The binder covers a mostly helical face of its target, a DUF3907 domain-containing protein from Pontibacillus. Much of this surface belongs to a helical stretch near the C-terminus, where aromatic rings and alanines lie among charged side chains. Beside it is a patch bearing an arginine and a tyrosine. All structures and binding effects here are model predictions, and experiments might show something different.

Target sequence: MNDQLVLTQLEEVRDVMDTSLRKISDFLNQYSIQQLLKEEGSHNKGYYALLLKSLRRLEVFCDEAYEKVQRLLNSQSFHRPAAEKTLYGIYHQCIMEFFSPKSDAWREDSRAAYTGKNAITYFHQPPYILRKLMNELEGGFQQIREALAFYEADYFNQKNDKNKRSSS

Starting binder, 84 residues: MREFLERIVDRFEEVVERGGSDEDYMELIEEALDAREKRRDDEDARMALTIFMLVVNRGRKLPGNKEQAKEVIEKLRKIAEYFD

The binder's second helix lies against the target's Ser110, Arg111, Tyr114 and Thr115. Its third runs from Tyr114 across Glu146 and Phe150 to Phe156, and its fourth also covers both phenylalanines. Every edit is made in the binder, and each mutant is compared with the reference, the best design so far.

The first mutant changes leucine 33 to phenylalanine and glutamate 43 to methionine. Leu33, in the second helix, rests on the target's Arg111, while Glu43, in the third, only grazes Tyr155. Applied to this binder, the edits yield predicted binding about equal to that of the reference, which stays. Phe33 keeps Arg111 and adds the target's Tyr114, while Met43 finds no steady partner. The binder's Met26 leaves Thr115, so gains and losses may cancel.

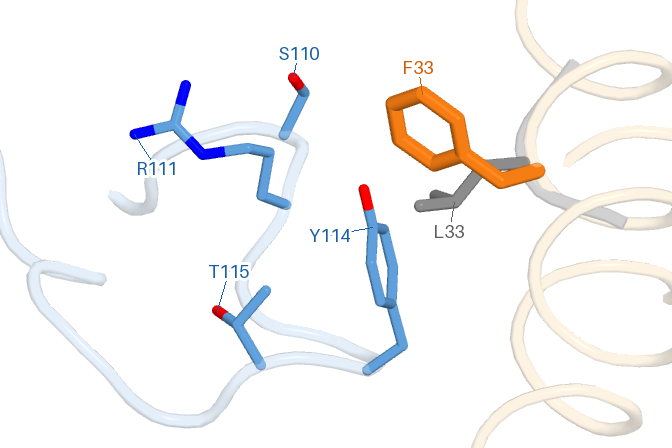
Leucine 33 to phenylalanine near the target's Arg111 and Tyr114, with the old side chain gray, the new one orange and target residues blue. Dashes in these pictures mark polar contacts in a single prediction; the discussion ignores those that don't recur across predictions.

Next come aspartate 44 to tyrosine and lysine 61 to methionine, both in the third helix. Asp44 hydrogen-bonds to the target's Tyr155, and Lys61 forms a salt bridge with Glu146. These edits leave the modelled binder about as sticky as before, and neither is kept. Tyr44 lies against the target's Phe156 and Lys159, while Met61 has no lasting contact. The salt bridge may be dispensable, or the new packing may offset its loss.

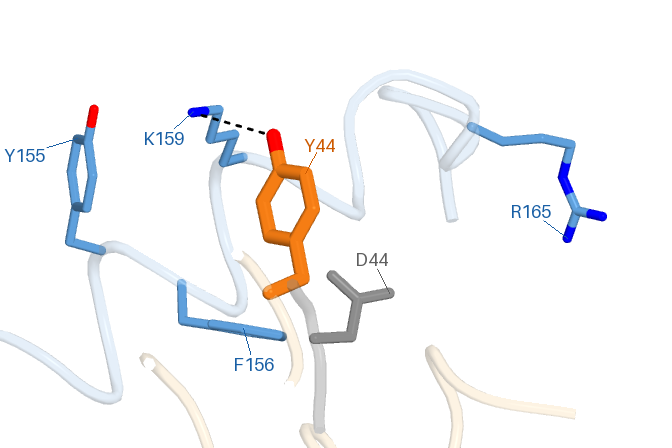
Aspartate 44 to tyrosine, with the target's Tyr155, Phe156 and Lys159.

Valine 72 to methionine alters a fourth-helix residue that touches the target's Phe150. The takeaway is that predicted binding improves, and this mutant becomes the reference. Met72 touches the same ring, so the contacts alone do not explain the gain. A longer, flexible, nonpolar side chain plausibly fits the ring more closely than short, branched valine.

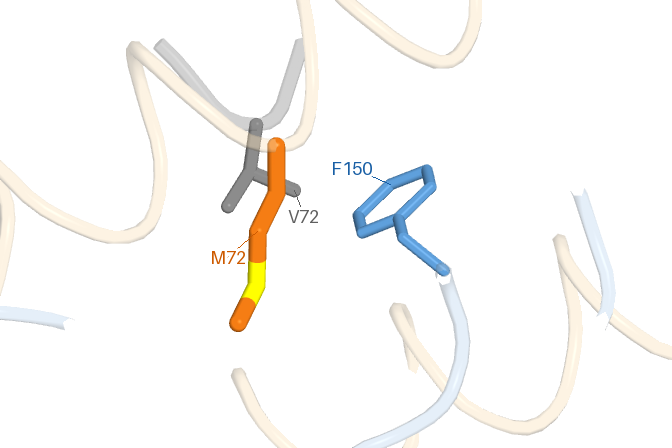
Valine 72 to methionine beside the target's Phe150.

Glutamate 43 to valine is paired with leucine 54 to tyrosine. Glu43 has no steady contact in this reference, whereas Leu54, in the third helix, nestles among the target's Tyr114, Arg145, Glu146 and Ala149. The pair yields a looser predicted binder and is dropped. The binder docks differently, with Val43 on Phe150 and Tyr54 touching Tyr114 and Ala149 while hydrogen-bonding to Glu152. Tyrosine may be too bulky for the leucine's niche, though the valine could also drive the shift.

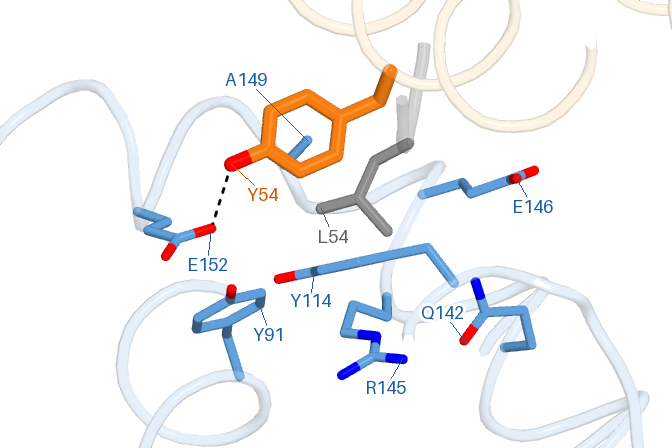
Leucine 54 to tyrosine among target residues including Tyr114, Glu146, Ala149 and Glu152.

Another third-helix mutant combines aspartate 44 to leucine with arginine 58 to methionine. Asp44 now rests on the target's Phe156, and Arg58 bridges to Glu12 while lying over Glu146 and Ala147. The edits render the binder no more or less sticky in the model, so the reference stands. Leu44 touches Phe156 and Asn160, and Met58 turns to Phe150. Again, nonpolar packing seems to replace a salt bridge at little net cost.

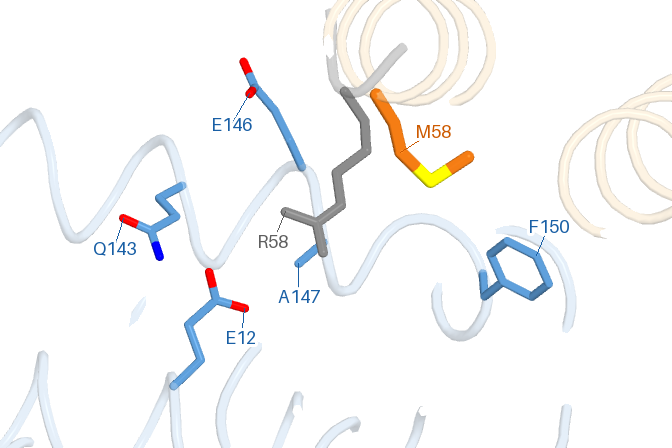
Arginine 58 to methionine, with the target's Glu12, Glu146, Ala147 and Phe150.

Glutamate 30 to arginine comes with methionine 53 to isoleucine. Glu30, in the second helix, forms a salt bridge with the target's Arg111, and Met53, in the third, leans on Tyr114. Here predicted binding deteriorates sharply, and both edits are discarded. Ile53 still meets Tyr114, but Arg30 has no stable partner, and the binder's Met26, Ile29 and Leu33 lose their hold on this patch. Repulsion between the arginines is a likely cause, although the branched isoleucine may contribute.

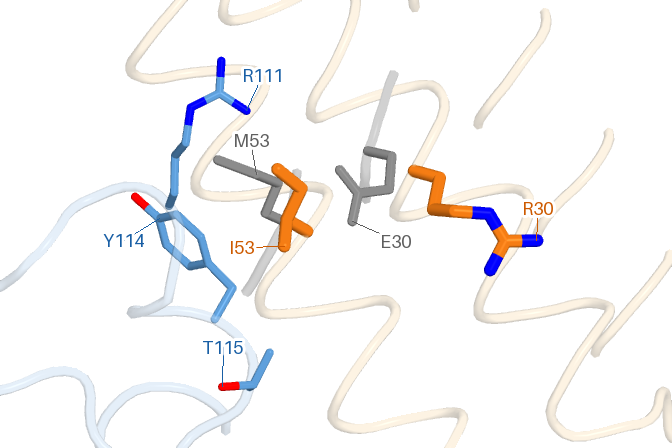
Methionine 53 to isoleucine and glutamate 30 to arginine, near the target's Arg111, Tyr114 and Thr115.

Leucine 33 to serine revisits the residue lying on the target's Arg111. Applied alone, it yields weaker predicted binding and is not kept. Ser33 touches Tyr114 instead, and the binder's neighboring Asp34 loses its salt bridge to Arg111. Since phenylalanine was tolerated here, this position probably needs nonpolar bulk to support the arginine's long side chain.

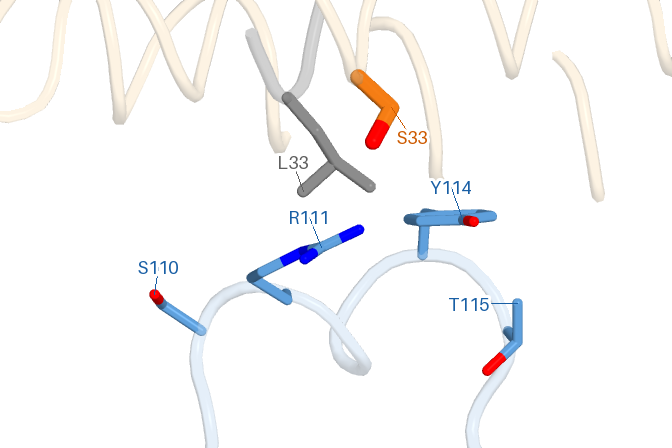
Leucine 33 to serine, with the target's Arg111 and Tyr114.

The next edits are arginine 36 to leucine and glutamate 71 to serine. Arg36, in the second helix, hydrogen-bonds to the backbone of the target's Ser110, while Glu71, in the fourth, brushes Met1, Asn2 and Leu5. Together they make the modelled binder far less sticky, and the reference is retained. The binder takes a different position, where neither new residue keeps a steady contact. Leucine's side chain cannot donate the hydrogen bond, which may remove an anchor, but serine's share of the loss is unknown.

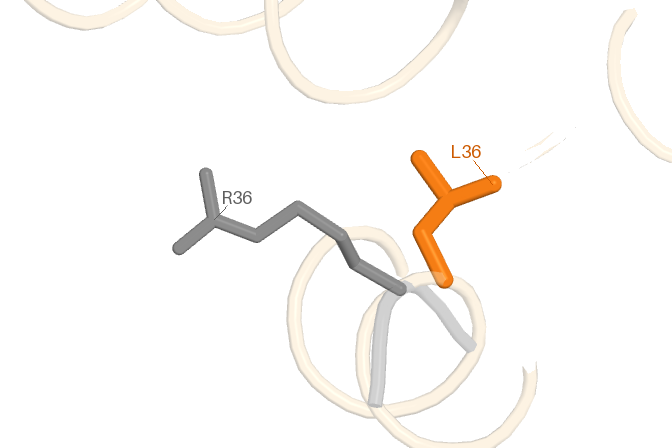
Arginine 36 to leucine, with the reference superimposed on the mutant and no target residue close enough to be drawn.

Asparagine 57 to phenylalanine replaces a third-helix residue that hydrogen-bonds to the backbone of the target's Tyr114 and touches Glu146. The upshot is a steep fall in predicted binding, and the edit is rejected. The model cannot place this mutant with confidence, so its contacts are unknown. A large ring unable to make that hydrogen bond probably suits this polar spot poorly.

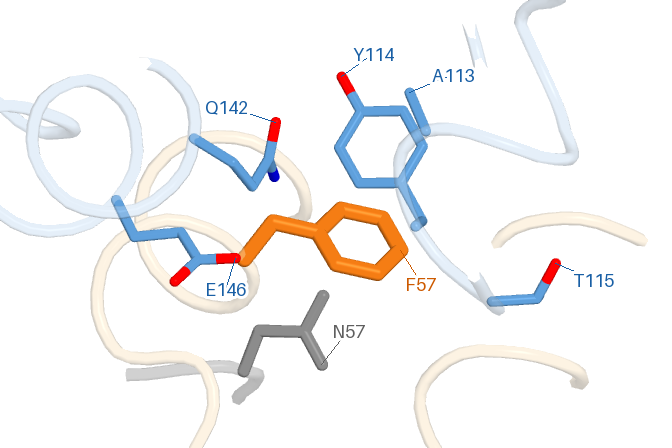
Asparagine 57 to phenylalanine, laid onto the reference's pose near the target's Tyr114 and Glu146.

Methionine 53 to glutamine and asparagine 57 to glutamine alter two residues that both meet the target's Tyr114, one by packing and one through the backbone hydrogen bond. They yield a looser computed binder, and neither carries forward. Gln53 still touches Tyr114 and Gln57 still touches Glu146, but the hydrogen bond is gone, as is the binder's Ile29 contact with Tyr114. Glutamine keeps asparagine's amide, so exact reach may matter at 57, though added polarity at 53 could also hurt.

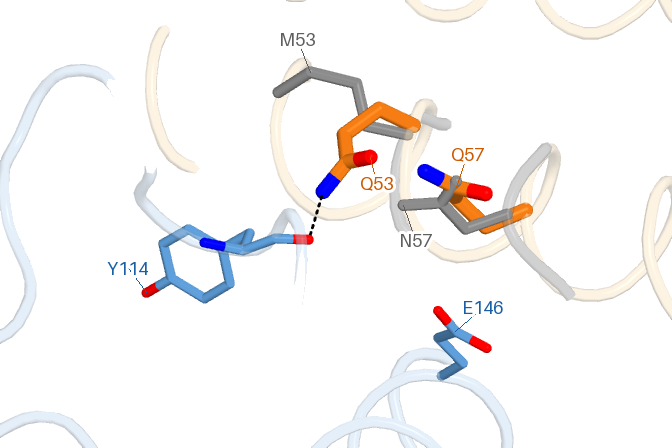
Asparagine 57 to glutamine and methionine 53 to glutamine, with the target's Tyr114 and Glu146.

Arginine 39 to tyrosine accompanies tyrosine 82 to lysine. Arg39, in the second helix, has no steady target contact, and Tyr82, in the fourth, rests on the target's Phe156 and Lys159. The edits render the binder stickier in the prediction, and both join Met72 in the new reference. Tyr39 remains unengaged, while Lys82 lies along Phe156, Asn157 and Asn160 and forms a salt bridge with Asp161. Lysine offers both a carbon chain for the ring and a charge for the acid, making it the likelier contributor, though it is not tested alone.

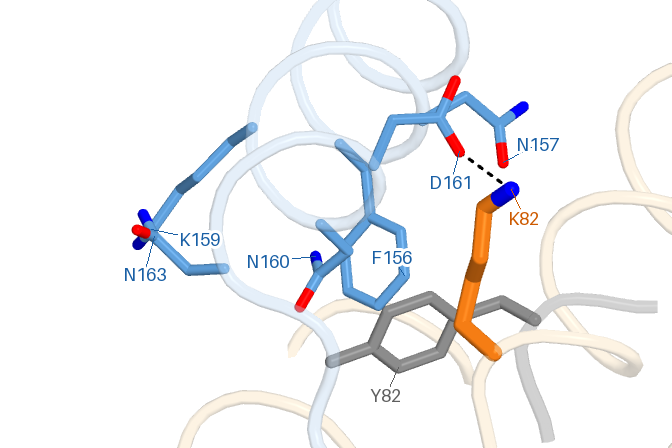
Tyrosine 82 to lysine, with the target's Phe156, Asn157, Asn160 and Asp161.

Phenylalanine 83 to leucine shrinks a residue in the binder's terminal loop that sits against the target's Phe156. The takeaway is that predicted binding holds steady, and Phe83 stays. Leu83 only skims the ring, suggesting that this peripheral contact adds little.

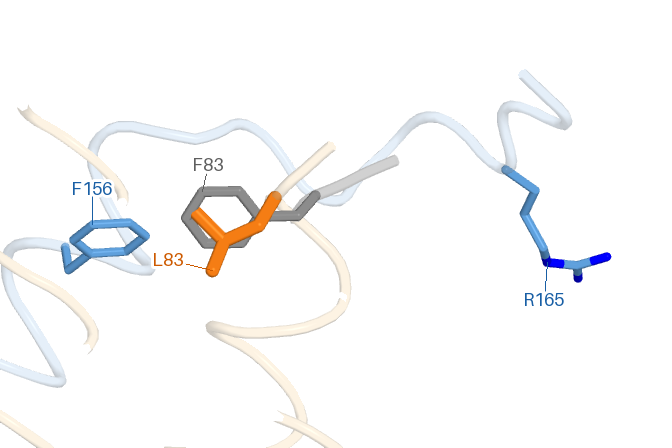
Phenylalanine 83 to leucine near the target's Phe156.

Valine 55 to glutamate changes a third-helix residue that, in this reference, only grazes the target's Ala149. It yields a much looser predicted binder and is discarded. No reliable docking emerges, so there are no new contacts to read. A charge may be costly so near the nonpolar Ala149 and Phe150, or may disturb the binder's own packing.

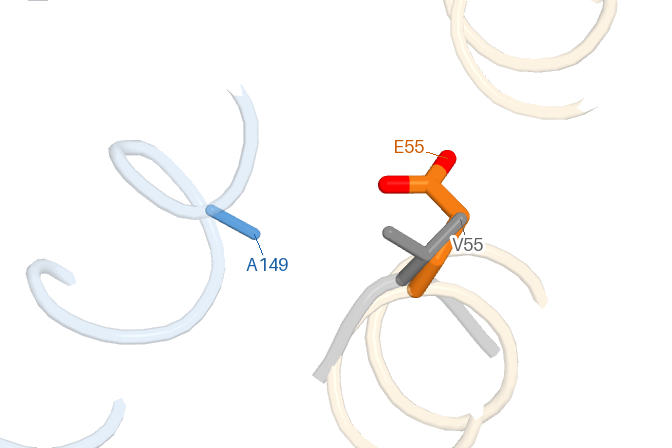
Valine 55 to glutamate, with the target's Ala149.

Valine 55 to alanine is combined with glutamate 71 to methionine. Val55 has only that light touch on the target's Ala149, and Glu71 now rests on Phe150. These edits make the modelled binder stickier, and both enter the reference. Ala55 has no steady target contact, while Met71 spans Met1, Leu5 and Phe150. Methionine plausibly suits this greasy cluster better than glutamate, and alanine leaves position 55 uncharged, but their contributions cannot be separated.

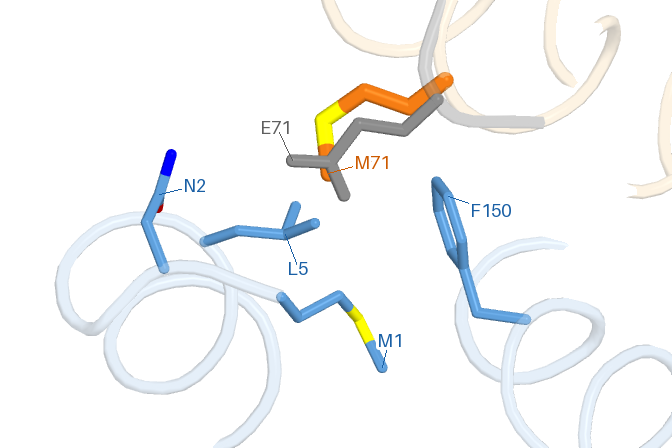
Glutamate 71 to methionine, with the target's Met1, Leu5 and Phe150.

Isoleucine 79 to valine trims a fourth-helix residue that touches the target's Ala153 and Phe156 and has a backbone hydrogen bond with Asn157. In short, predicted binding is about the same, and Ile79 is retained. Val79 loses Ala153 but keeps the other contacts, which appear to be enough.

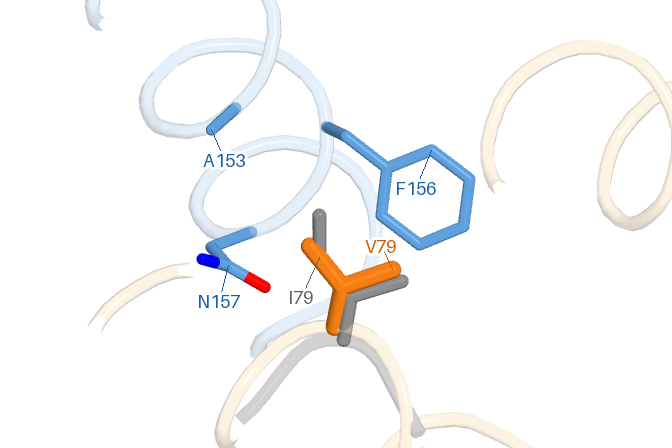
Isoleucine 79 to valine, with the target's Ala153, Phe156 and Asn157.

The best design overall carries arginine 39 to tyrosine, valine 55 to alanine, glutamate 71 to methionine, valine 72 to methionine and tyrosine 82 to lysine. It is predicted to bind far better than the start, with a confidently modelled interface.

Final binder: MREFLERIVDRFEEVVERGGSDEDYMELIEEALDAREKYRDDEDARMALTIFMLAVNRGRKLPGNKEQAKMMIEKLRKIAEKFD

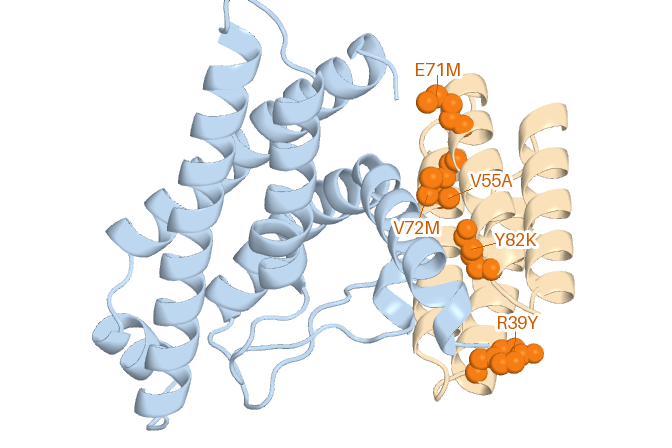
The whole final complex, with the target pale blue, the binder pale orange and side chains that differ from the start as orange spheres.

Around the target's Phe150, the predictions favor flexible, nonpolar side chains: methionine at binder position 72 and, less certainly, at 71. Near Phe156 they favor nonpolar cover from Met47, Ile51 and Ile79, with Lys82 reaching the target's Asp161. At the target's Arg111 and Tyr114, they favor nonpolar bulk at binder position 33 and the short amide of Asn57. Paired edits also suggest keeping the binder's Glu30, Arg36, Met53 and Leu54, while positions 44, 58, 61 and 83 look more tolerant. The predictions argue against serine at 33, glutamate at 55 and a ring at 57, and more tentatively against tyrosine at 54 or a positive charge facing the target's Arg111.